Reading an antibody interface, variant by variant

The starting design is an antibody Fv whose VH and VL domains sit against a largely helical patch of N-(5'-phosphoribosyl)anthranilate isomerase from Alphaproteobacteria. The target sequence may represent just one domain of the enzyme. All the structures and binding outcomes here come from computation, and none has been measured.

Target: MYNPFIQRIFQSRQARNGGLVRRNIGWVNLFASMEQLEAEVRRRGFHMFVVGDQALILCNSGGLTLVC

Starting design: VH: QVQLVESGPGRVKPSQTLSLTCTVSGDSISGGIYPFNWIRQPAGKELEWIGRILSGGSTDYNPSLKSRVTISVDRSKNEFSLTLNSVTAADTAVYFCGRLSEETLRAYWGQGTLVTVSS VL: AIQMTQSPSTLSASVGDRVTITCRASQDVSRLLAWYQQKPGKAPKLLIYDASSLLSGVPTRFSGSGSGTEFTLTISSLQPDDFASYYCQQTRSGRTFGRGTKVEIK

Residues are numbered sequentially along each chain, not by an antibody numbering scheme. In CDR-H3, VH L100 rests on target L30 and F31, VH L105 rests on target W27, and VH E102 lies against target F5 and F31 while forming a salt bridge with target R8. In CDR-H1, VH I33 covers target P4 and F5, and VH P35 meets target F31. In CDR-H2, VH R52 hydrogen-bonds to the target backbone at N29 and A32.

On the other side, framework residue VL Y49 lies against target W27 and L30, VL D50 hydrogen-bonds to target N24, and VL R31 pairs with target D53. Each variant is built on the current lead and compared with it, beginning with this design.

1. Q: What happens to predicted affinity for the target when VH L100Y is introduced? A: It falls. The leucine sits against target L30 and F31, a hydrophobic pair on a helix, and with tyrosine the model cannot place the binder confidently. A plausible reading is that a rigid, larger ring needs more room than this spot offers. The starting design remains the current lead.

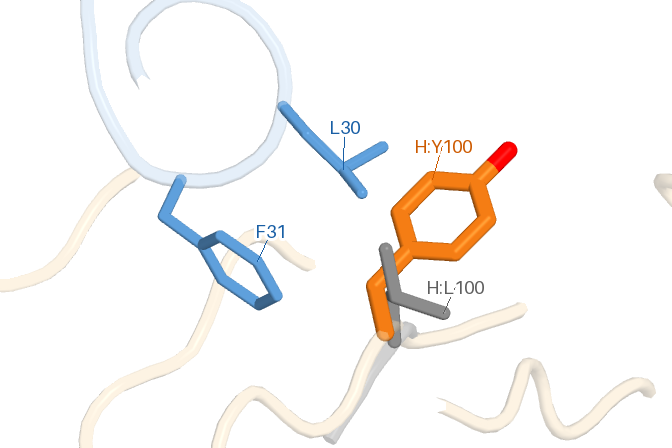
VH L100Y beside target L30 and F31, with the old side chain in gray, the new one in orange and target residues in blue. The close-ups each come from a single predicted structure, whose polar contacts are dashed; only those that persist from model to model count as bonds in the text.

2. Q: Would the VH S58N variant be a stronger or a weaker candidate for binding the target? A: Neither; it is predicted to be about equivalent. The CDR-H2 serine hydrogen-bonds to target Q36. Asparagine gives up that bond but lies against Q36 and reaches target M1, so the exchange may roughly balance. The mutation is not carried forward.

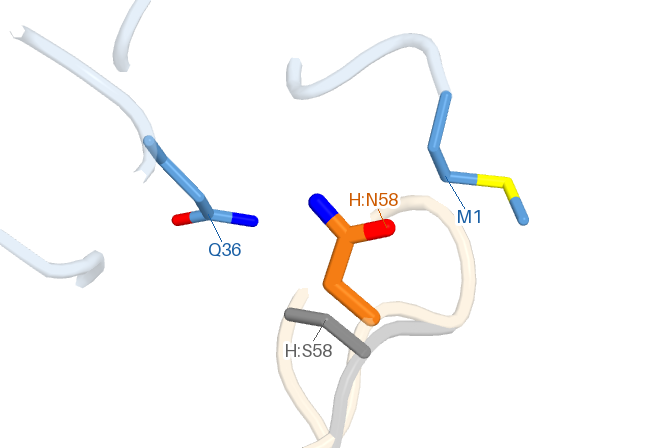
VH S58N with target M1 and Q36.

3. Q: Can you tell me what VH E102T does to predicted affinity? A: It lowers it. Glutamate touches target F5 and F31 and pairs with target R8, whereas the threonine variant has no reliable modelled arrangement. Threonine removes the charge, shortens the side chain and adds a branch next to the backbone. This result alone cannot say which difference matters. Glutamate stays in the current lead.

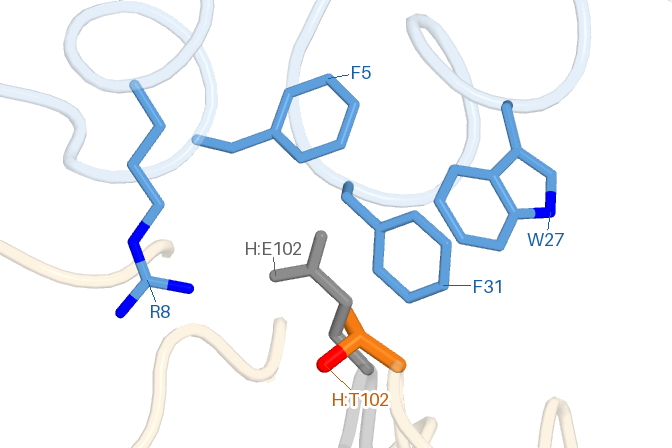
VH E102T with target F5, R8, W27 and F31.

4. Q: How does predicted affinity respond to VH R52I + VH S55P + VL L32I + VL D50K? A: It drops. In the current lead, VH R52 bonds to the target backbone, VH S55 grazes target N3 and P4, and VL L32 touches target I25. VL D50 bonds to target N24 and lies against G26, close to the like-charged target D53.

Lysine might relieve that repulsion, but isoleucine cannot make arginine's hydrogen bonds, and proline restricts the loop. The resulting placement is too uncertain to assign blame, and the set is discarded.

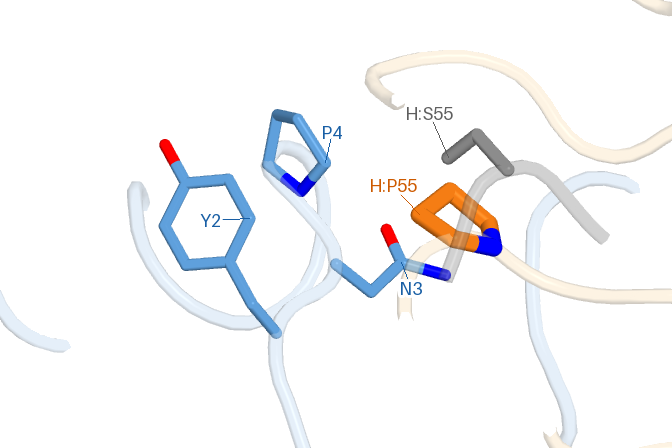
VH S55P with target Y2, N3 and P4.

5. Q: Is VH S55R likely to make a stronger or a weaker binder? A: Weaker, the model suggests. Serine only brushes target N3 and P4, and with arginine no dependable complex emerges. So slight a contact does not explain the loss, although a long, positive side chain might be unwelcome in the neighborhood of target R8. Serine is retained.

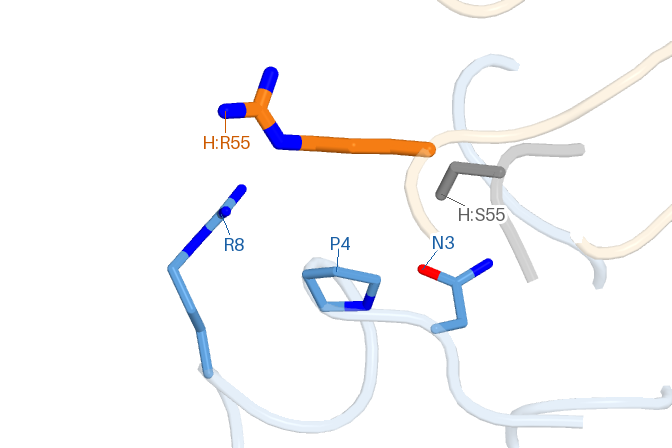
VH S55R with target N3, P4 and R8.

6. Q: What does VH P35G + VH L54R + VL R31P + VL R95L do to computed affinity? A: It reduces it. Beforehand, VH P35 meets target F31, VH L54 meets target A32, VL R31 pairs with target D53, and VL R95 skims target N29. Afterward, the binder's position is uncertain. Glycine offers no side chain for packing, arginine brings charge to a nonpolar contact, and proline cannot form a salt bridge. Any of these could contribute, and the current lead is unchanged.

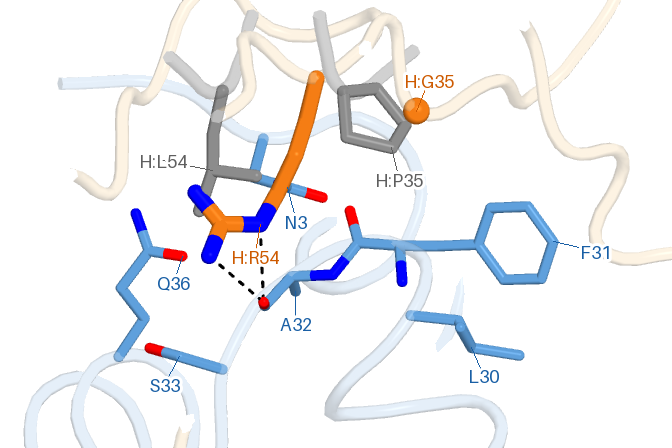
VH L54R and VH P35G with target N3, L30, F31, A32, S33 and Q36.

7. Q: What happens to modelled affinity with VH R52Q + VH L105T + VL T91R + VL R95E? A: It falls. The original residues supply VH R52's bonds to the target backbone, VH L105's contact with target W27, and a bond from the backbone of VL T91 to target N29, which VL R95 also brushes. The variant yields no trustworthy geometry. Shortening the VH arginine while changing size and charge in CDR-L3 may disturb the polar contacts around target N29, but no mutation is isolated. None is kept.

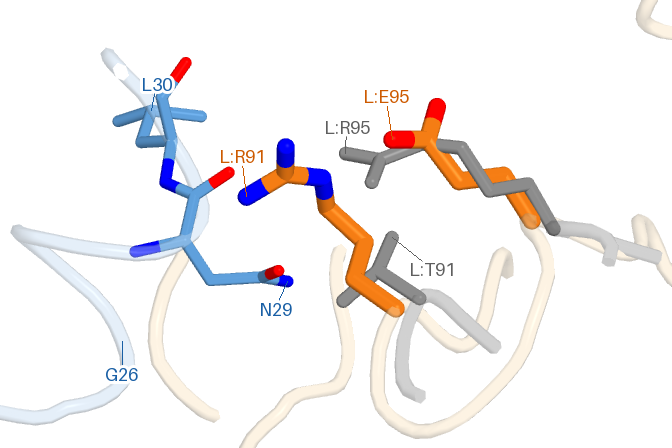
VL T91R and VL R95E, laid onto the earlier design's pose, with target G26, N29 and L30.

8. Q: Would VH L100W be a stronger or a weaker candidate? A: Weaker, by prediction. As with tyrosine, leucine's fit against target L30 and F31 gives way to a complex the model cannot settle. Both aromatic replacements fare worse, which suggests that this site needs the right size and shape as well as hydrophobicity. Leucine stays.

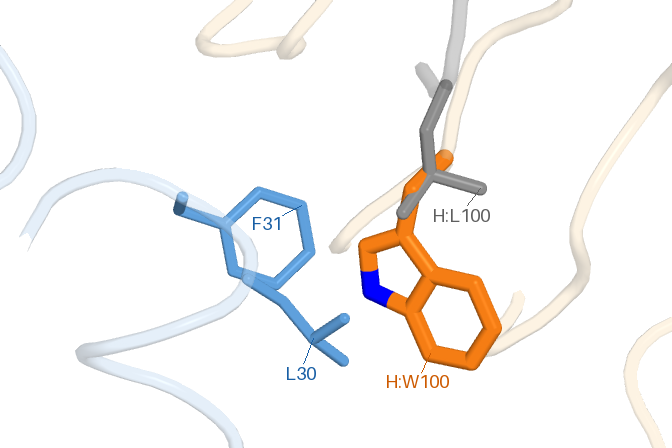
VH L100W with target L30 and F31.

9. Q: Can you say what VH I33P + VH R52H + VH S58I + VH E102Y does to expected affinity? A: It lowers it. These positions contact the target's P4 and F5, its backbone at N29 and A32, its Q36, and its F5, R8 and F31, respectively. Histidine lacks arginine's reach, isoleucine has no hydroxyl, and proline and tyrosine reshape the surface facing target F5. With no convincing placement to inspect, their effects cannot be separated. The variant is set aside.

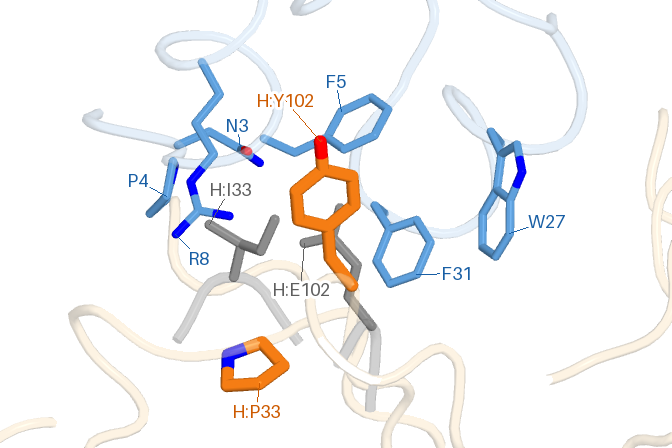
VH E102Y and VH I33P with target N3, P4, F5, R8, W27 and F31.

10. Q: Where does predicted affinity go with VH I33W + VH R52N + VH E102V + VL L32Y? A: Down. The binder's orientation becomes uncertain, so the new contacts are unknown. Larger rings replace VH I33 at target P4 and F5 and VL L32 at target I25, while shorter side chains replace VH R52 at the target backbone and VH E102 near target R8. Crowding or lost polar contacts could be responsible. The starting design is still the current lead.

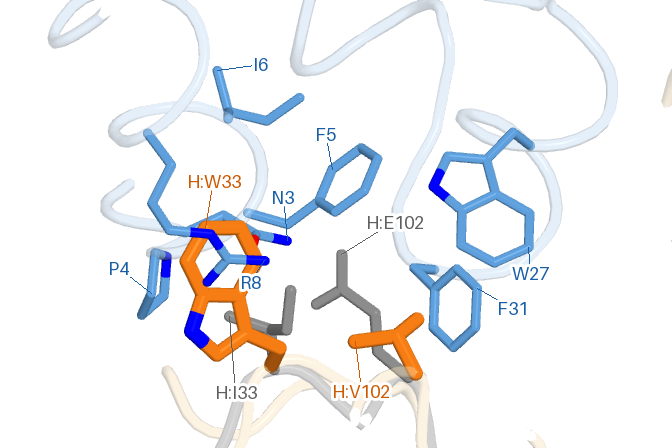
VH I33W and VH E102V, laid onto the earlier design's pose, with target N3, P4, F5, I6, R8, W27 and F31.

11. Q: Would VH G56L bind the target more strongly or more weakly in the model? A: More weakly, it seems. This CDR-H2 glycine makes only glancing contact with target Y2, and the leucine variant cannot be positioned with confidence. Glycine allows backbone angles that are difficult for other residues, so the cost may lie in loop shape, though the contacts do not show this. Glycine is kept.

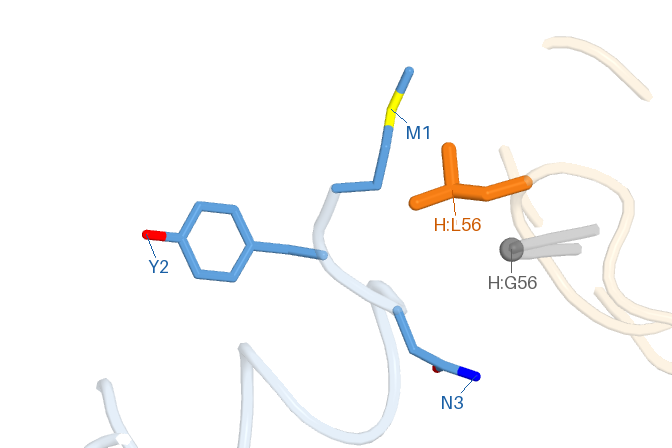
VH G56L with target M1, Y2 and N3.

12. Q: What does VH E102A do to predicted affinity for the target? A: It raises it. Alanine keeps the contact with target F31 but gives up glutamate's contact with target F5 and its salt bridge to R8. Elsewhere, the backbone of VH S55 gains a hydrogen bond to target N3, and VL R95 gains one to target N29.

That salt bridge is evidently dispensable in the model. Since threonine fares worse, the inference is that a small, unbranched side chain suits this aromatic surface. The variant becomes the current lead.

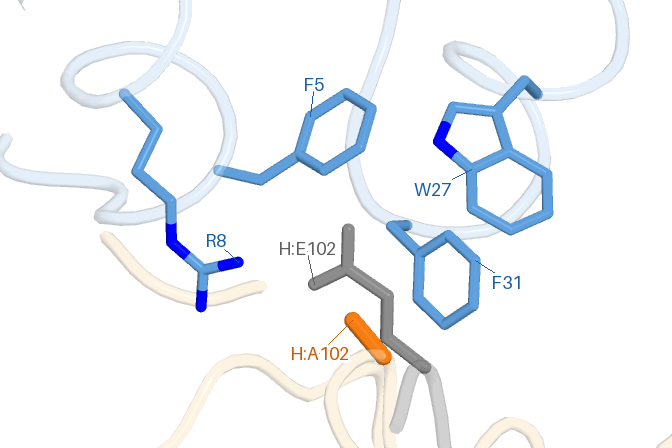
VH E102A with target F5, R8, W27 and F31.

13. Q: What happens to predicted affinity when VH P35A is added? A: It rises sharply. Alanine touches target F31 just as proline does, and VH L54 now reaches F31 too. Hydrogen bonds from the VH S55 backbone to target N3 and between the backbones of VH G56 and target Y2 disappear. Removing proline's ring may let the loops close more snugly around F31, although these contacts only partly explain so large a gain. The current lead now carries VH P35A + VH E102A.

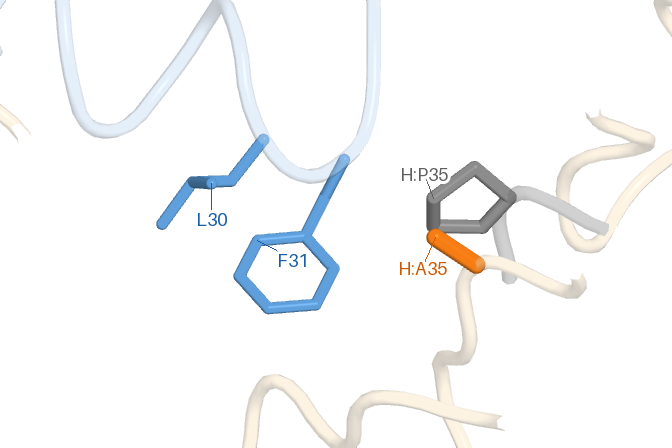
VH P35A with target L30 and F31.

14. Q: Would VH R52S + VH S55L + VH A102W + VL L32Y be a stronger or a weaker candidate? A: Weaker, according to the prediction. The binder shifts on the target. VH S52 bonds to target Q36 in place of arginine's bonds to the backbone of N29, L30 and A32. VH L55 keeps the contact with target P4, VH W102 extends beyond target F31 to R23, W27 and V28, and VL Y32 adds target I25 and G26 to its contact with N29.

VH I33 moves from target P4 to F31, and VH L54 and S58 gain contacts with target Q36. However, the salt bridges from VH E103 to target R8 and from VL R31 to target D53 are lost. The new contacts apparently do not compensate for the old, and the current lead stands.

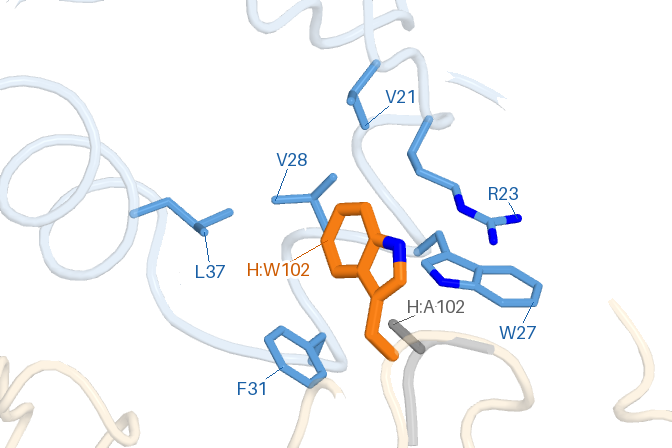
VH A102W, with the old binder laid onto the new pose, beside target V21, R23, W27, V28, F31 and L37.

15. Q: Can you tell me what VH A102P does to modelled affinity? A: It lowers it greatly. Alanine nestles against target F31, but proline leaves the model without a credible complex. Although proline is fairly small and nonpolar, it restricts the backbone and removes its amide hydrogen, which may distort CDR-H3. Alanine remains.

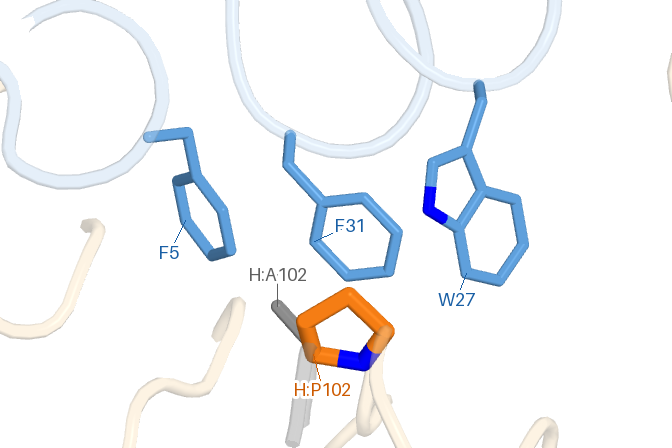
VH A102P with target F5, W27 and F31.

16. Q: What happens to predicted affinity with VH I33S + VH L105S + VL R31K + VL Y49W? A: It rises. VH S33 gives up isoleucine's contacts with target P4 and R8, but stays against F5 and hydrogen-bonds to its backbone. VH S105 only grazes target W27, where leucine lay against both W27 and F31. VL K31 preserves the salt bridge to target D53, and VL W49 spreads beyond target W27 and L30 to N24 and G26.

Some contacts from VL L32, T91 and R95 to target N29 are lost. The new backbone bond or the broader ring might help, but this variant cannot apportion credit. All four mutations enter the current lead.

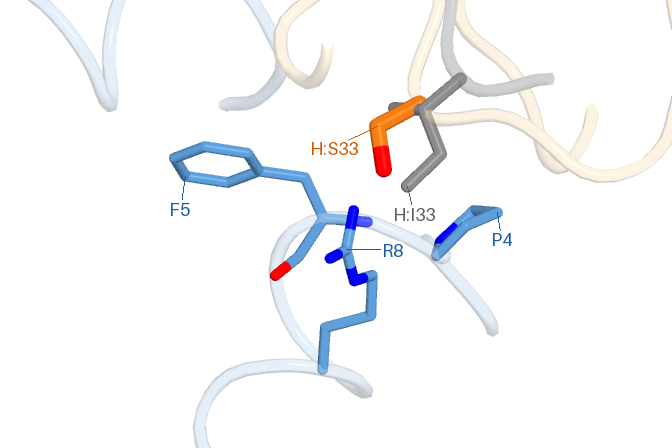
VH I33S with target P4, F5 and R8.

17. Q: Would the VL W49Y variant be a stronger or a weaker candidate? A: Neither; the two are computed to be about equal. Tyrosine retains target W27 and L30 but loses N24 and G26, while VL D50 gains packing against N24. Either ring seems adequate, so tryptophan is unlikely to account for the preceding gain by itself. The current lead keeps VL W49.

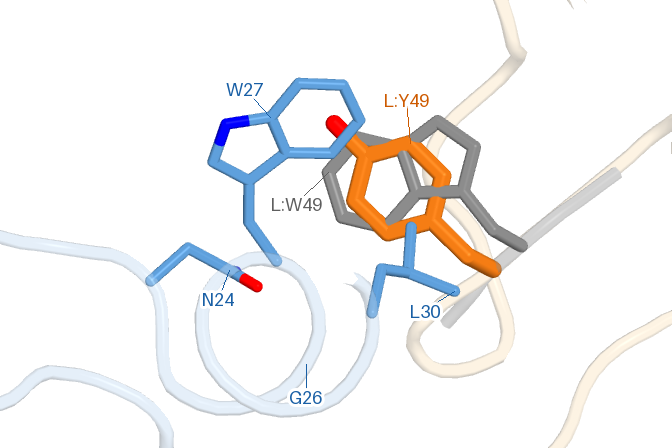
VL W49Y with target N24, G26, W27 and L30.

The best design overall is variant 16, carrying VH I33S + VH P35A + VH E102A + VH L105S + VL R31K + VL Y49W. It is predicted to bind far better than the starting design, with moderate confidence in the modelled interface.

Final design: VH: QVQLVESGPGRVKPSQTLSLTCTVSGDSISGGSYAFNWIRQPAGKELEWIGRILSGGSTDYNPSLKSRVTISVDRSKNEFSLTLNSVTAADTAVYFCGRLSAETSRAYWGQGTLVTVSS VL: AIQMTQSPSTLSASVGDRVTITCRASQDVSKLLAWYQQKPGKAPKLLIWDASSLLSGVPTRFSGSGSGTEFTLTISSLQPDDFASYYCQQTRSGRTFGRGTKVEIK

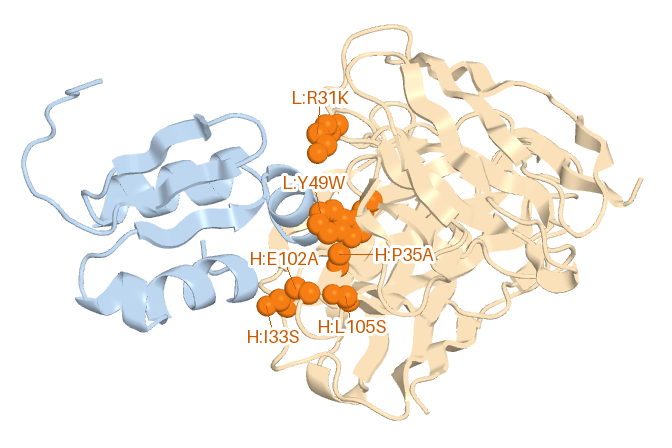
The whole final complex, with the target in pale blue, the binder in pale orange and the side chains that differ from the start as orange spheres.

What does this target want from a binder? The predictions favor compact nonpolar side chains around target L30, F31 and A32, supplied by leucine at VH 54 and 100 and alanine at VH 35 and 102. The two alanines have the clearest support, since each improves the prediction on its own. Target W27 and L30 accept either tyrosine or tryptophan at VL 49. Serines at VH 33 and 105 are compatible with the best prediction, though neither is tested alone.

Around this core, the favored design has VH R52 bonding to the target backbone at N29, L30 and A32. Every variant replacing that arginine is predicted to be worse, though always alongside other mutations. VH E103 pairs with target R8, a positive side chain at VL 31 pairs with target D53, VL D50 bonds to target N24, and VL T91 and R95 bond to target N29. VH 58 takes serine or asparagine beside target Q36.

The predictions argue against large aromatics at VH 100, threonine or proline at VH 102, arginine at VH 55 and leucine at VH 56. Near target F31, they favor a close fit with small side chains over added bulk.